User: The target is 2-amino-4-hydroxy-6-hydroxymethyldihydropteridine pyrophosphokinase from Gammaproteobacteria.

Target sequence: MNRAHIGLGANLGDPPAQIRVALTALGALGRVLAVSPFYRTPPMGPADQPDFCNAVAIVQSELSPQALMQALLDIERAAGRVRGAKWGPRVLDLDLLHVDGVELMTPELTLPHPGIADRSFVLKPWADIAPTAVVPGVGCIGDLASKLGAVDITLW

Starting binder sequence: QRIRFTEADLREVRERSRNLLAIYLDGFEEPEVFAFQVAEYIVRLEFFSPDRVRVRIYRDGEEER

Folding the sequences together gives this model.
């Protein structure tokens, strides 16, 4: 039984609806225990992209961490690659952030996710639902979020 | 347990709860659980239907038994 922390993001079409569809798909992998509020975050990099909708969810599953990662990739593929553009913007991003009690470093999967500390759009919603989570090699999620300062992130 | 929200904390709880209710009503068709932190507490909204929501509040790190 694995408790997985999953980052969700979407910036095309109806982003909250894309997050909702993703949450339904996560329910097929196990039980969605909690979902953070949805946040509007500005796009990074080149202008002319819509704002992102970001959230974090906690899912309890019998799948191994590797099987969870593959399932997330499959969900992204089903959502993101159907509408004609070879390399268009992503409709849905799913990140396996952490699995309680699990540390892995393999070519296919690194847990905890290596980019957590640098991503305000992950830390803010994550701190809402798991502020006392201590993530190996990263720290306490609530503490990291409290150090973000002024960020351009609002409730959707 | 004793829950100590300031007036500002209560305003934040109300604002976030109203926002999450709107999100739930906009497209969720099944029960869903949302959670967010205010001060040292986790506010957990358990939506069973548009008309039935259970609110649980507990100190962060101390889940209900």
């Amino acid at each position: 039984m694995n408790r997985a922390h999953i980052g969700l993001g979407a910036n095309l079409g109806d982003p909250p609806a894309q997050i909702r569809v993703a949450l339904t798909a996560l329910g097929a992998l196990g039980r969605v225990l909690a979902v953070s509020p949805f946040y509007r975050t500005p796009p990074m990099g080149p202008a002319d992209q819509p704002d992102f909708c970001n959230a974090v969810a906690i899912v309890q599953s019998e799948l191994s961490p590797q099987a969870l990662m593959q399932a997330l990739l499959d969900i992204e593929r089903a959502a993101g690659r159907v509408r004609g553009a070879k390399w268009g913007p992503r409709v849905l991003d799913l990140d396996l952030l952490h699995v309680d009690g699990v540390e892995l470093m393999t070519p296919e999967l690194t847990l905890p996710h290596p980019g957590i500390a640098d991503r305000s759009f992950v830390l803010k919603p994550w701190a809402d639902i798991a502020p006392t989570a201590v993530v190996p090699g990263v720290g306490c999620i609530g503490d990291l979020a409290s150090k973000l300062g002024a960020v351009d992130i609002t409730l959707w | 347990q004793r829950i100590r929200f300031t007036e500002a904390d209560l305003r934040e709880v109300r604002e976030r709860s109203r926002n999450l209710l709107a999100i739930y009503l906009d497209g969720f068709e099944e029960p869903e659980v949302f959670a967010f932190q205010v001060a040292e507490y986790i506010v957990r909204l358990e939506f069973f239907s548009p008309d039935r929501v259970r609110v649980r509040i507990y100190r962060d790190g101390e889940e209900e038994r």

Advisor: All structures and outcomes here are computed predictions, untested by experiment.

User: What is the expected effect of the binder mutations L20A+E32A on binding?

Advisor: They are expected to diminish binding relative to the starting design, which remains the reference. The binder's helix residue L20 rests against target P37, while E32, on its first strand, only grazes target V32 and V35. The variant has no reliable docked position. Shortening the leucine may remove useful nonpolar contact, but either mutation could be responsible.

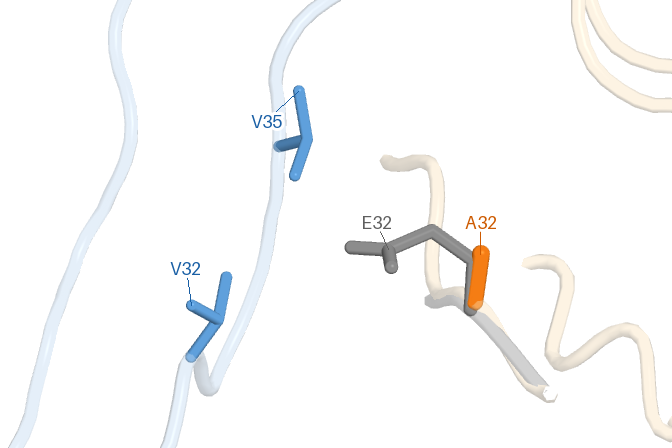
E32A near target V32 and V35, overlaid on the reference pose, with the old side chain gray, the new one orange and target residues blue. Throughout, dashed lines are the polar contacts of just the one model drawn; the text goes by what most predictions agree on, which may be fewer bonds.

User: After D26V+R44F, is the binder predicted to attach better?

Advisor: No, less well. Binder D26, in the helix, lightly touches target R20, and R44, on the second strand, hydrogen bonds to the backbone of target L33. The variant cannot be placed with confidence. Valine removes a negative charge near an arginine and phenylalanine cannot donate that hydrogen bond, so both are plausible costs.

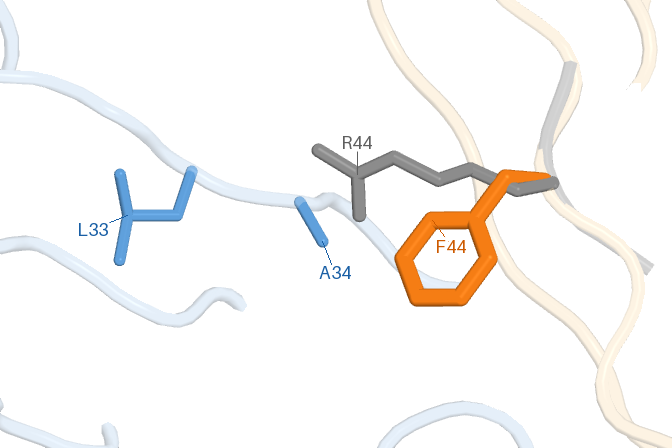
R44F overlaid on the reference pose, with target L33 and A34.

User: What is the expected affinity change for D26N?

Advisor: A predicted decrease, with the binding geometry left uncertain. Asparagine keeps roughly the shape of aspartate but lacks its charge. This suggests that attraction to target R20 helps this design despite the slight direct contact.

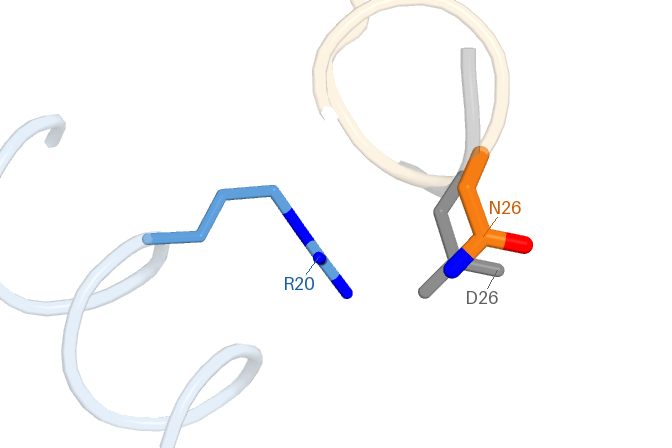
D26N overlaid on the reference pose, with target R20.

User: Does N19Q improve predicted recognition of the target?

Advisor: No, predicted recognition worsens. Binder N19 sits in the helix and brushes target L155 and W156. Glutamine extends the same amide by one carbon, and no dependable pose emerges. Such faint original contacts do not explain the decline.

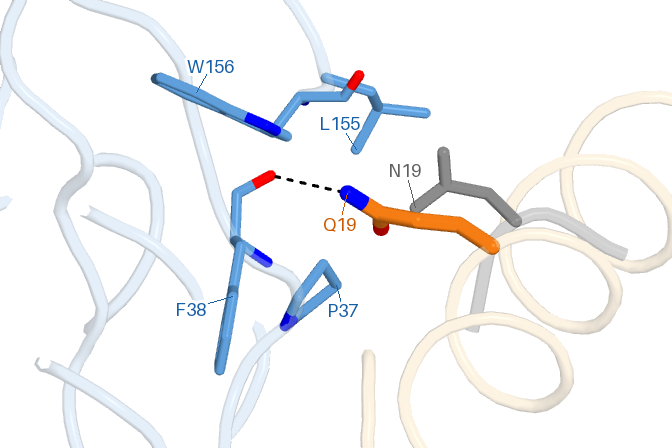
N19Q with target P37, F38, L155 and W156.

User: Should I expect I23R+A35Y to boost binding?

Advisor: No, expect a decline. Binder I23 lies against target F38, and binder A35 pairs with target V35 through backbone hydrogen bonding. The variant's placement is unresolved. Arginine brings charge to a nonpolar contact and tyrosine may crowd the paired strands, though their effects cannot be separated.

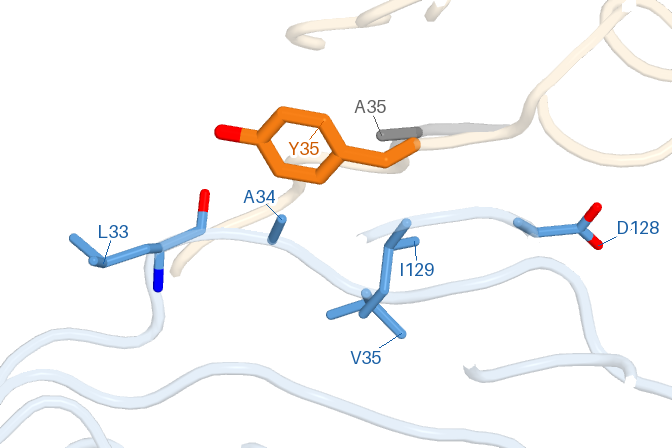
A35Y overlaid on the reference pose, with target L33, A34, V35, D128 and I129.

User: What is the expected effect of L20M+F36V?

Advisor: It is expected to weaken binding. Binder L20 and F36 meet target P37 from the helix and first strand respectively, and F36 also contacts target D128. No convincing complex is predicted afterward. A flexible methionine and a much smaller valine may cover the proline less snugly.

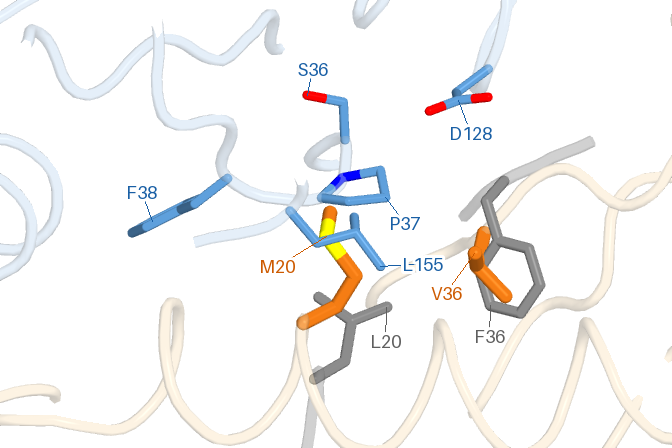
L20M+F36V overlaid on the reference pose, with target S36, P37, F38, D128 and L155.

User: Is the binder predicted to attach better after G61K?

Advisor: No, it is predicted to attach less well. Binder G61 is in a loop that skims target T132, and the lysine variant has no clear docking arrangement. Glycine allows backbone angles that other residues resist, so the loop might be strained, but the contacts do not reveal a cause.

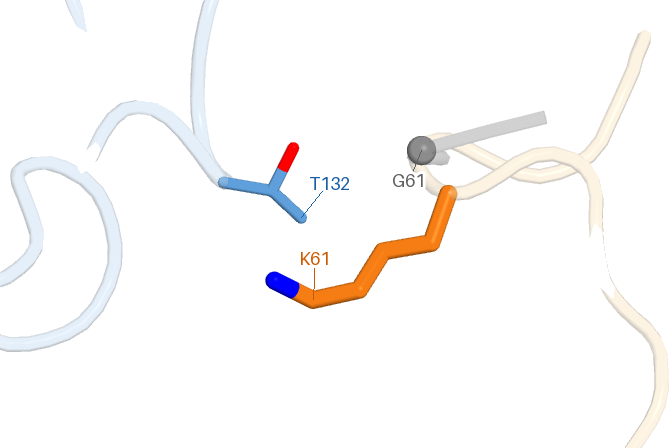
G61K overlaid on the reference pose, with target T132.

User: What affinity change is expected for R16K+E32M?

Advisor: A large predicted increase, making this variant the reference. In the binder's helix, R16 forms a hydrogen bond to target Y39 and a salt bridge with target D128. K16 gives these up and leans against target L155, while remaining near the like charge of target K124. On the strand, M32 settles against target V35, which glutamate only grazed. Better nonpolar contact may outweigh the lost polar bonds, but neither mutation alone can be credited.

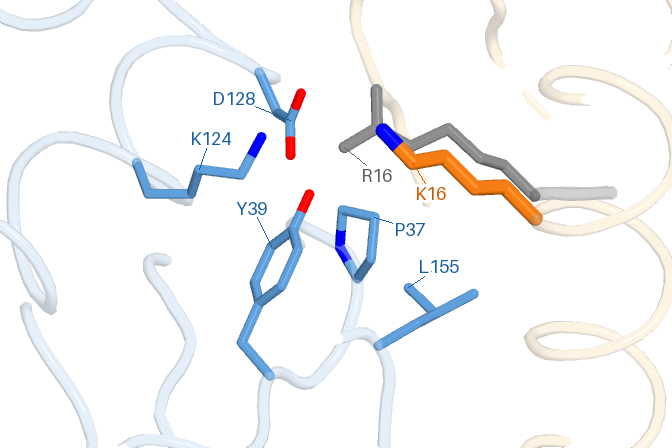
R16K with target P37, Y39, K124, D128 and L155.

User: Does E15A+F36V improve predicted recognition?

Advisor: No, predicted recognition worsens greatly. In the reference, the binder's helix residue E15 rests on target L155, and F36 covers target P37 and D128. Both replacements are smaller, and the pose becomes unreliable. F36V again appears in a weaker variant, which hints that the ring matters, although it is again accompanied by another mutation.

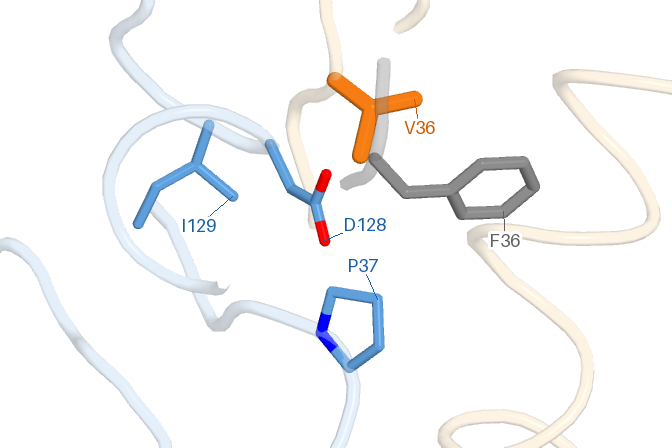
F36V with target P37, D128 and I129.

User: Should I expect N19Q to boost binding in the current reference?

Advisor: No, expect essentially no change, so N19 stays. Here it contacts target L155 and hydrogen bonds to the backbone of target W156. Q19 keeps the L155 contact but bonds to the backbone of target F38 and lies against that residue.

Elsewhere, binder K16 gains contact with target Y39 and binder I23 with target R20, while binder E15 leaves target L155 and binder Q37 loses its backbone bond and packing with target D128. These shifts may cancel. Since N19Q weakens the starting design's prediction, its effect appears to depend on the surrounding sequence.

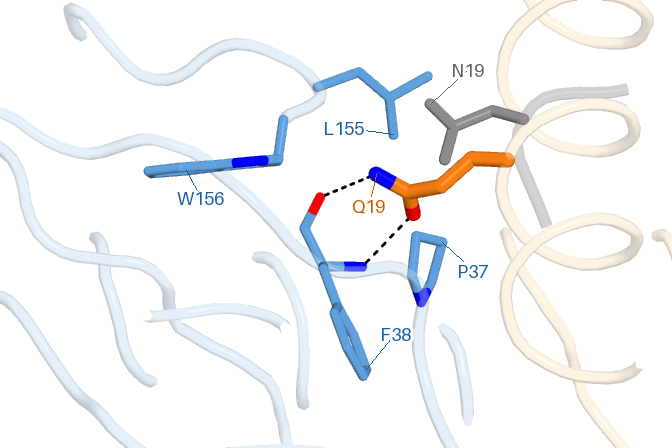
N19Q with target P37, F38, L155 and W156.

User: What is the expected effect of F28H?

Advisor: It is expected to diminish binding sharply. Binder F28 reaches from a loop to target R20 and L23, whereas H28 makes no lasting target contact. Binder M32 picks up target L23, and binder N19 loses its packing with target L155. The smaller, more polar histidine ring probably suits the leucine and the arginine's hydrocarbon stem poorly.

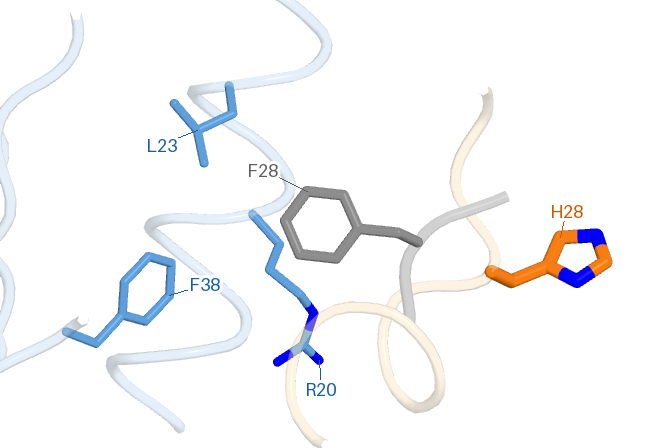
F28H with target R20, L23 and F38.

User: After L20R, is the binder predicted to attach better?

Advisor: No, far less well. Binder L20 nestles against target P37, and with arginine there is no trustworthy pose. Proline offers a nonpolar ring and nothing to balance a charge, which likely makes leucine the better partner. This single mutation shows that position 20 is sensitive in its own right.

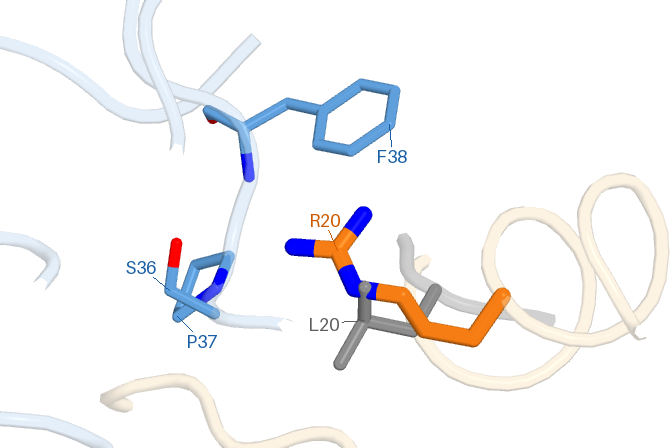
L20R with target S36, P37 and F38.

User: What is the expected affinity change for F28H+M32Y?

Advisor: A large predicted decrease. The mutations replace the binder side chains touching target R20, L23 and V35, and the variant cannot be docked reliably. F28H alone is already very costly, so tyrosine offers no rescue, and its own effect is unknown.

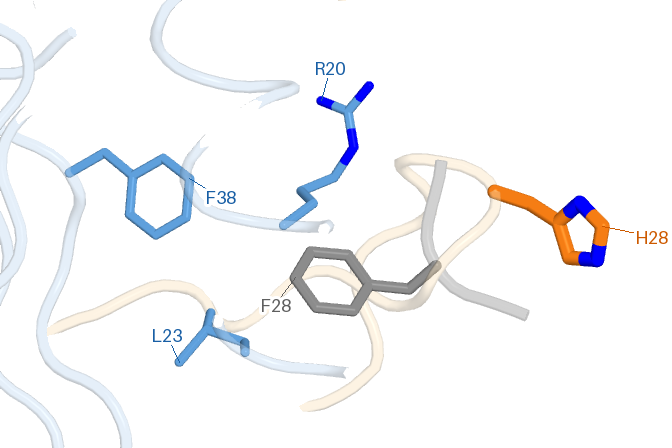
F28H overlaid on the reference pose, with target R20, L23 and F38.

User: Does M32A improve predicted recognition?

Advisor: No, predicted recognition worsens. Binder M32 reaches target V35, while A32 holds no consistent target contact. Target R20 also trades a salt bridge with binder D26 for a hydrogen bond to the backbone of binder G27. The result suggests that methionine's nonpolar reach contributes, though it leaves the role of K16 open.

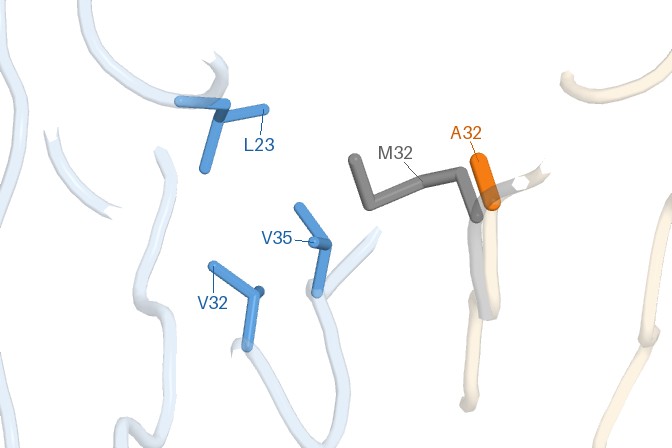
M32A with target L23, V32 and V35.

User: Should I expect F34L to boost binding?

Advisor: No, expect a steep decline. Binder F34 sits on the first strand against target V35, and the leucine variant has no well-defined placement. Both residues are hydrophobic, so the ring's size and flat shape probably matter, either for the interface or for the binder's own fold.

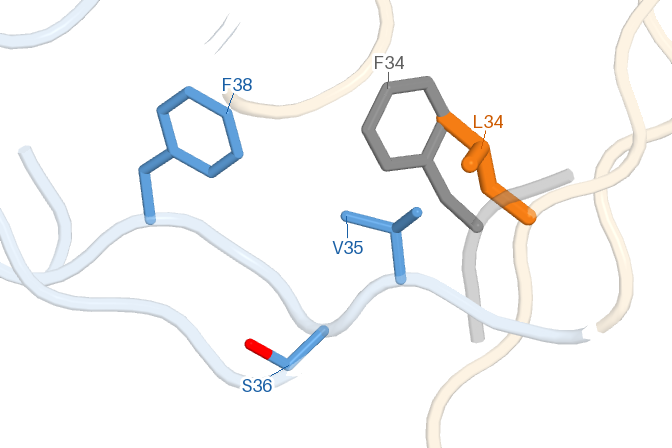
F34L with target V35, S36 and F38.

User: What is the expected effect of K16P?

Advisor: It is expected to weaken binding greatly. Binder K16 touches target L155 and lies near target K124, and no credible pose survives its replacement. Proline removes the like charge, but it also lacks lysine's reach and the backbone NH needed within a helix. It may distort the helix that presents binder N19, L20 and I23.

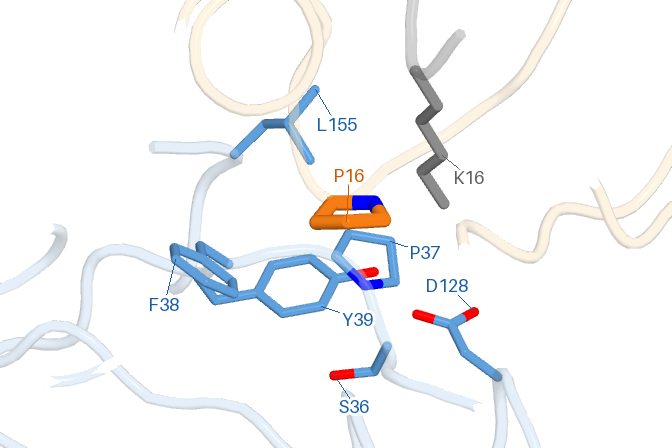
K16P overlaid on the reference pose, with target S36, P37, F38, Y39, D128 and L155.

User: Is the binder predicted to attach better after R18A?

Advisor: Yes, it is predicted to attach better, and this variant becomes the reference. Neither R18 nor A18, in the binder's helix, keeps in contact with the target. Target R20 switches from its salt bridge with binder D26 to the backbone of binder G27, but that also happens with the weaker M32A, so the contacts do not explain the gain. Alanine may help indirectly by favoring the helix or removing positive charge.

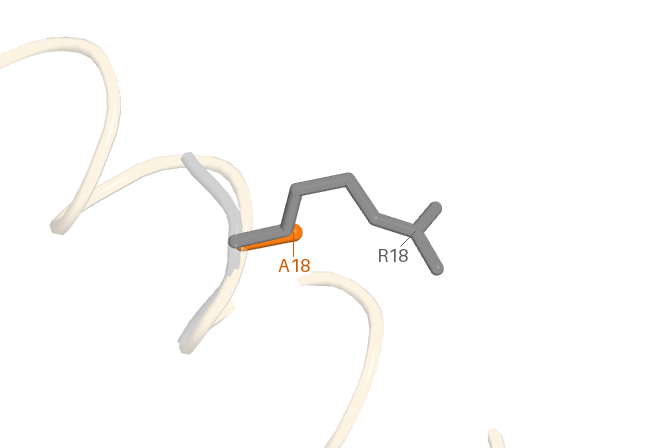
R18A, with no target residue close enough to draw.

User: What is the expected affinity change for V33A+A35P?

Advisor: A large predicted decrease. Binder V33 and A35 both hydrogen bond to target V35, backbone to backbone, and the variant's binding mode is uncertain. Proline cannot donate a backbone hydrogen bond, and alanine favors strands less than valine does. Either could disturb the pairing.

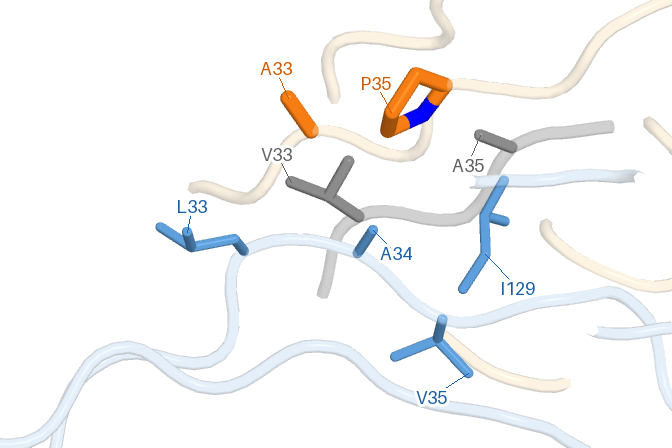
V33A+A35P with target L33, A34, V35 and I129.

User: Which design is best overall, and what does this target want from a binder?

Advisor: The best carries R16K+R18A+E32M. It has a confidently modelled interface and is predicted to bind far better than the starting design.

Final binder sequence: QRIRFTEADLREVREKSANLLAIYLDGFEEPMVFAFQVAEYIVRLEFFSPDRVRVRIYRDGEEER

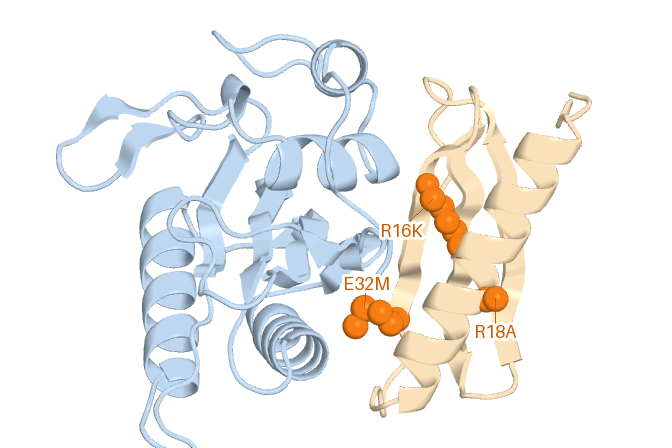
The final complex, with the target pale blue, the binder pale orange and the side chains that differ from the start as orange spheres.

The predictions favor a binder strand that pairs with the target's backbone, with binder V33 and A35 bonding to target V35 and binder Q37 to target D128. Around it, they favor well-fitted nonpolar side chains. Single mutations support phenylalanine at binder 28 for target R20 and L23, methionine at 32 and phenylalanine at 34 for target V35, and leucine at 20 for target P37. Binder F36 on target P37 and I23 on target F38 also look worth keeping, though that evidence comes from paired mutations.

At the edges, binder E15, K16 and N19 meet target L155, binder G27 and E30 hydrogen bond to target R20 and T24, and binder Q37, I42 and D60 contact target P131. Away from the interface, alanine is favored over arginine at binder 18.

The predictions argue against a positive charge at binder 20, smaller or more polar replacements for the phenylalanines at 28 and 34, and alanine at 32. In the starting design, they also disfavor neutralizing binder D26 or putting lysine at 61. Proline is best avoided in the binder's helix, and probably in its pairing strand too.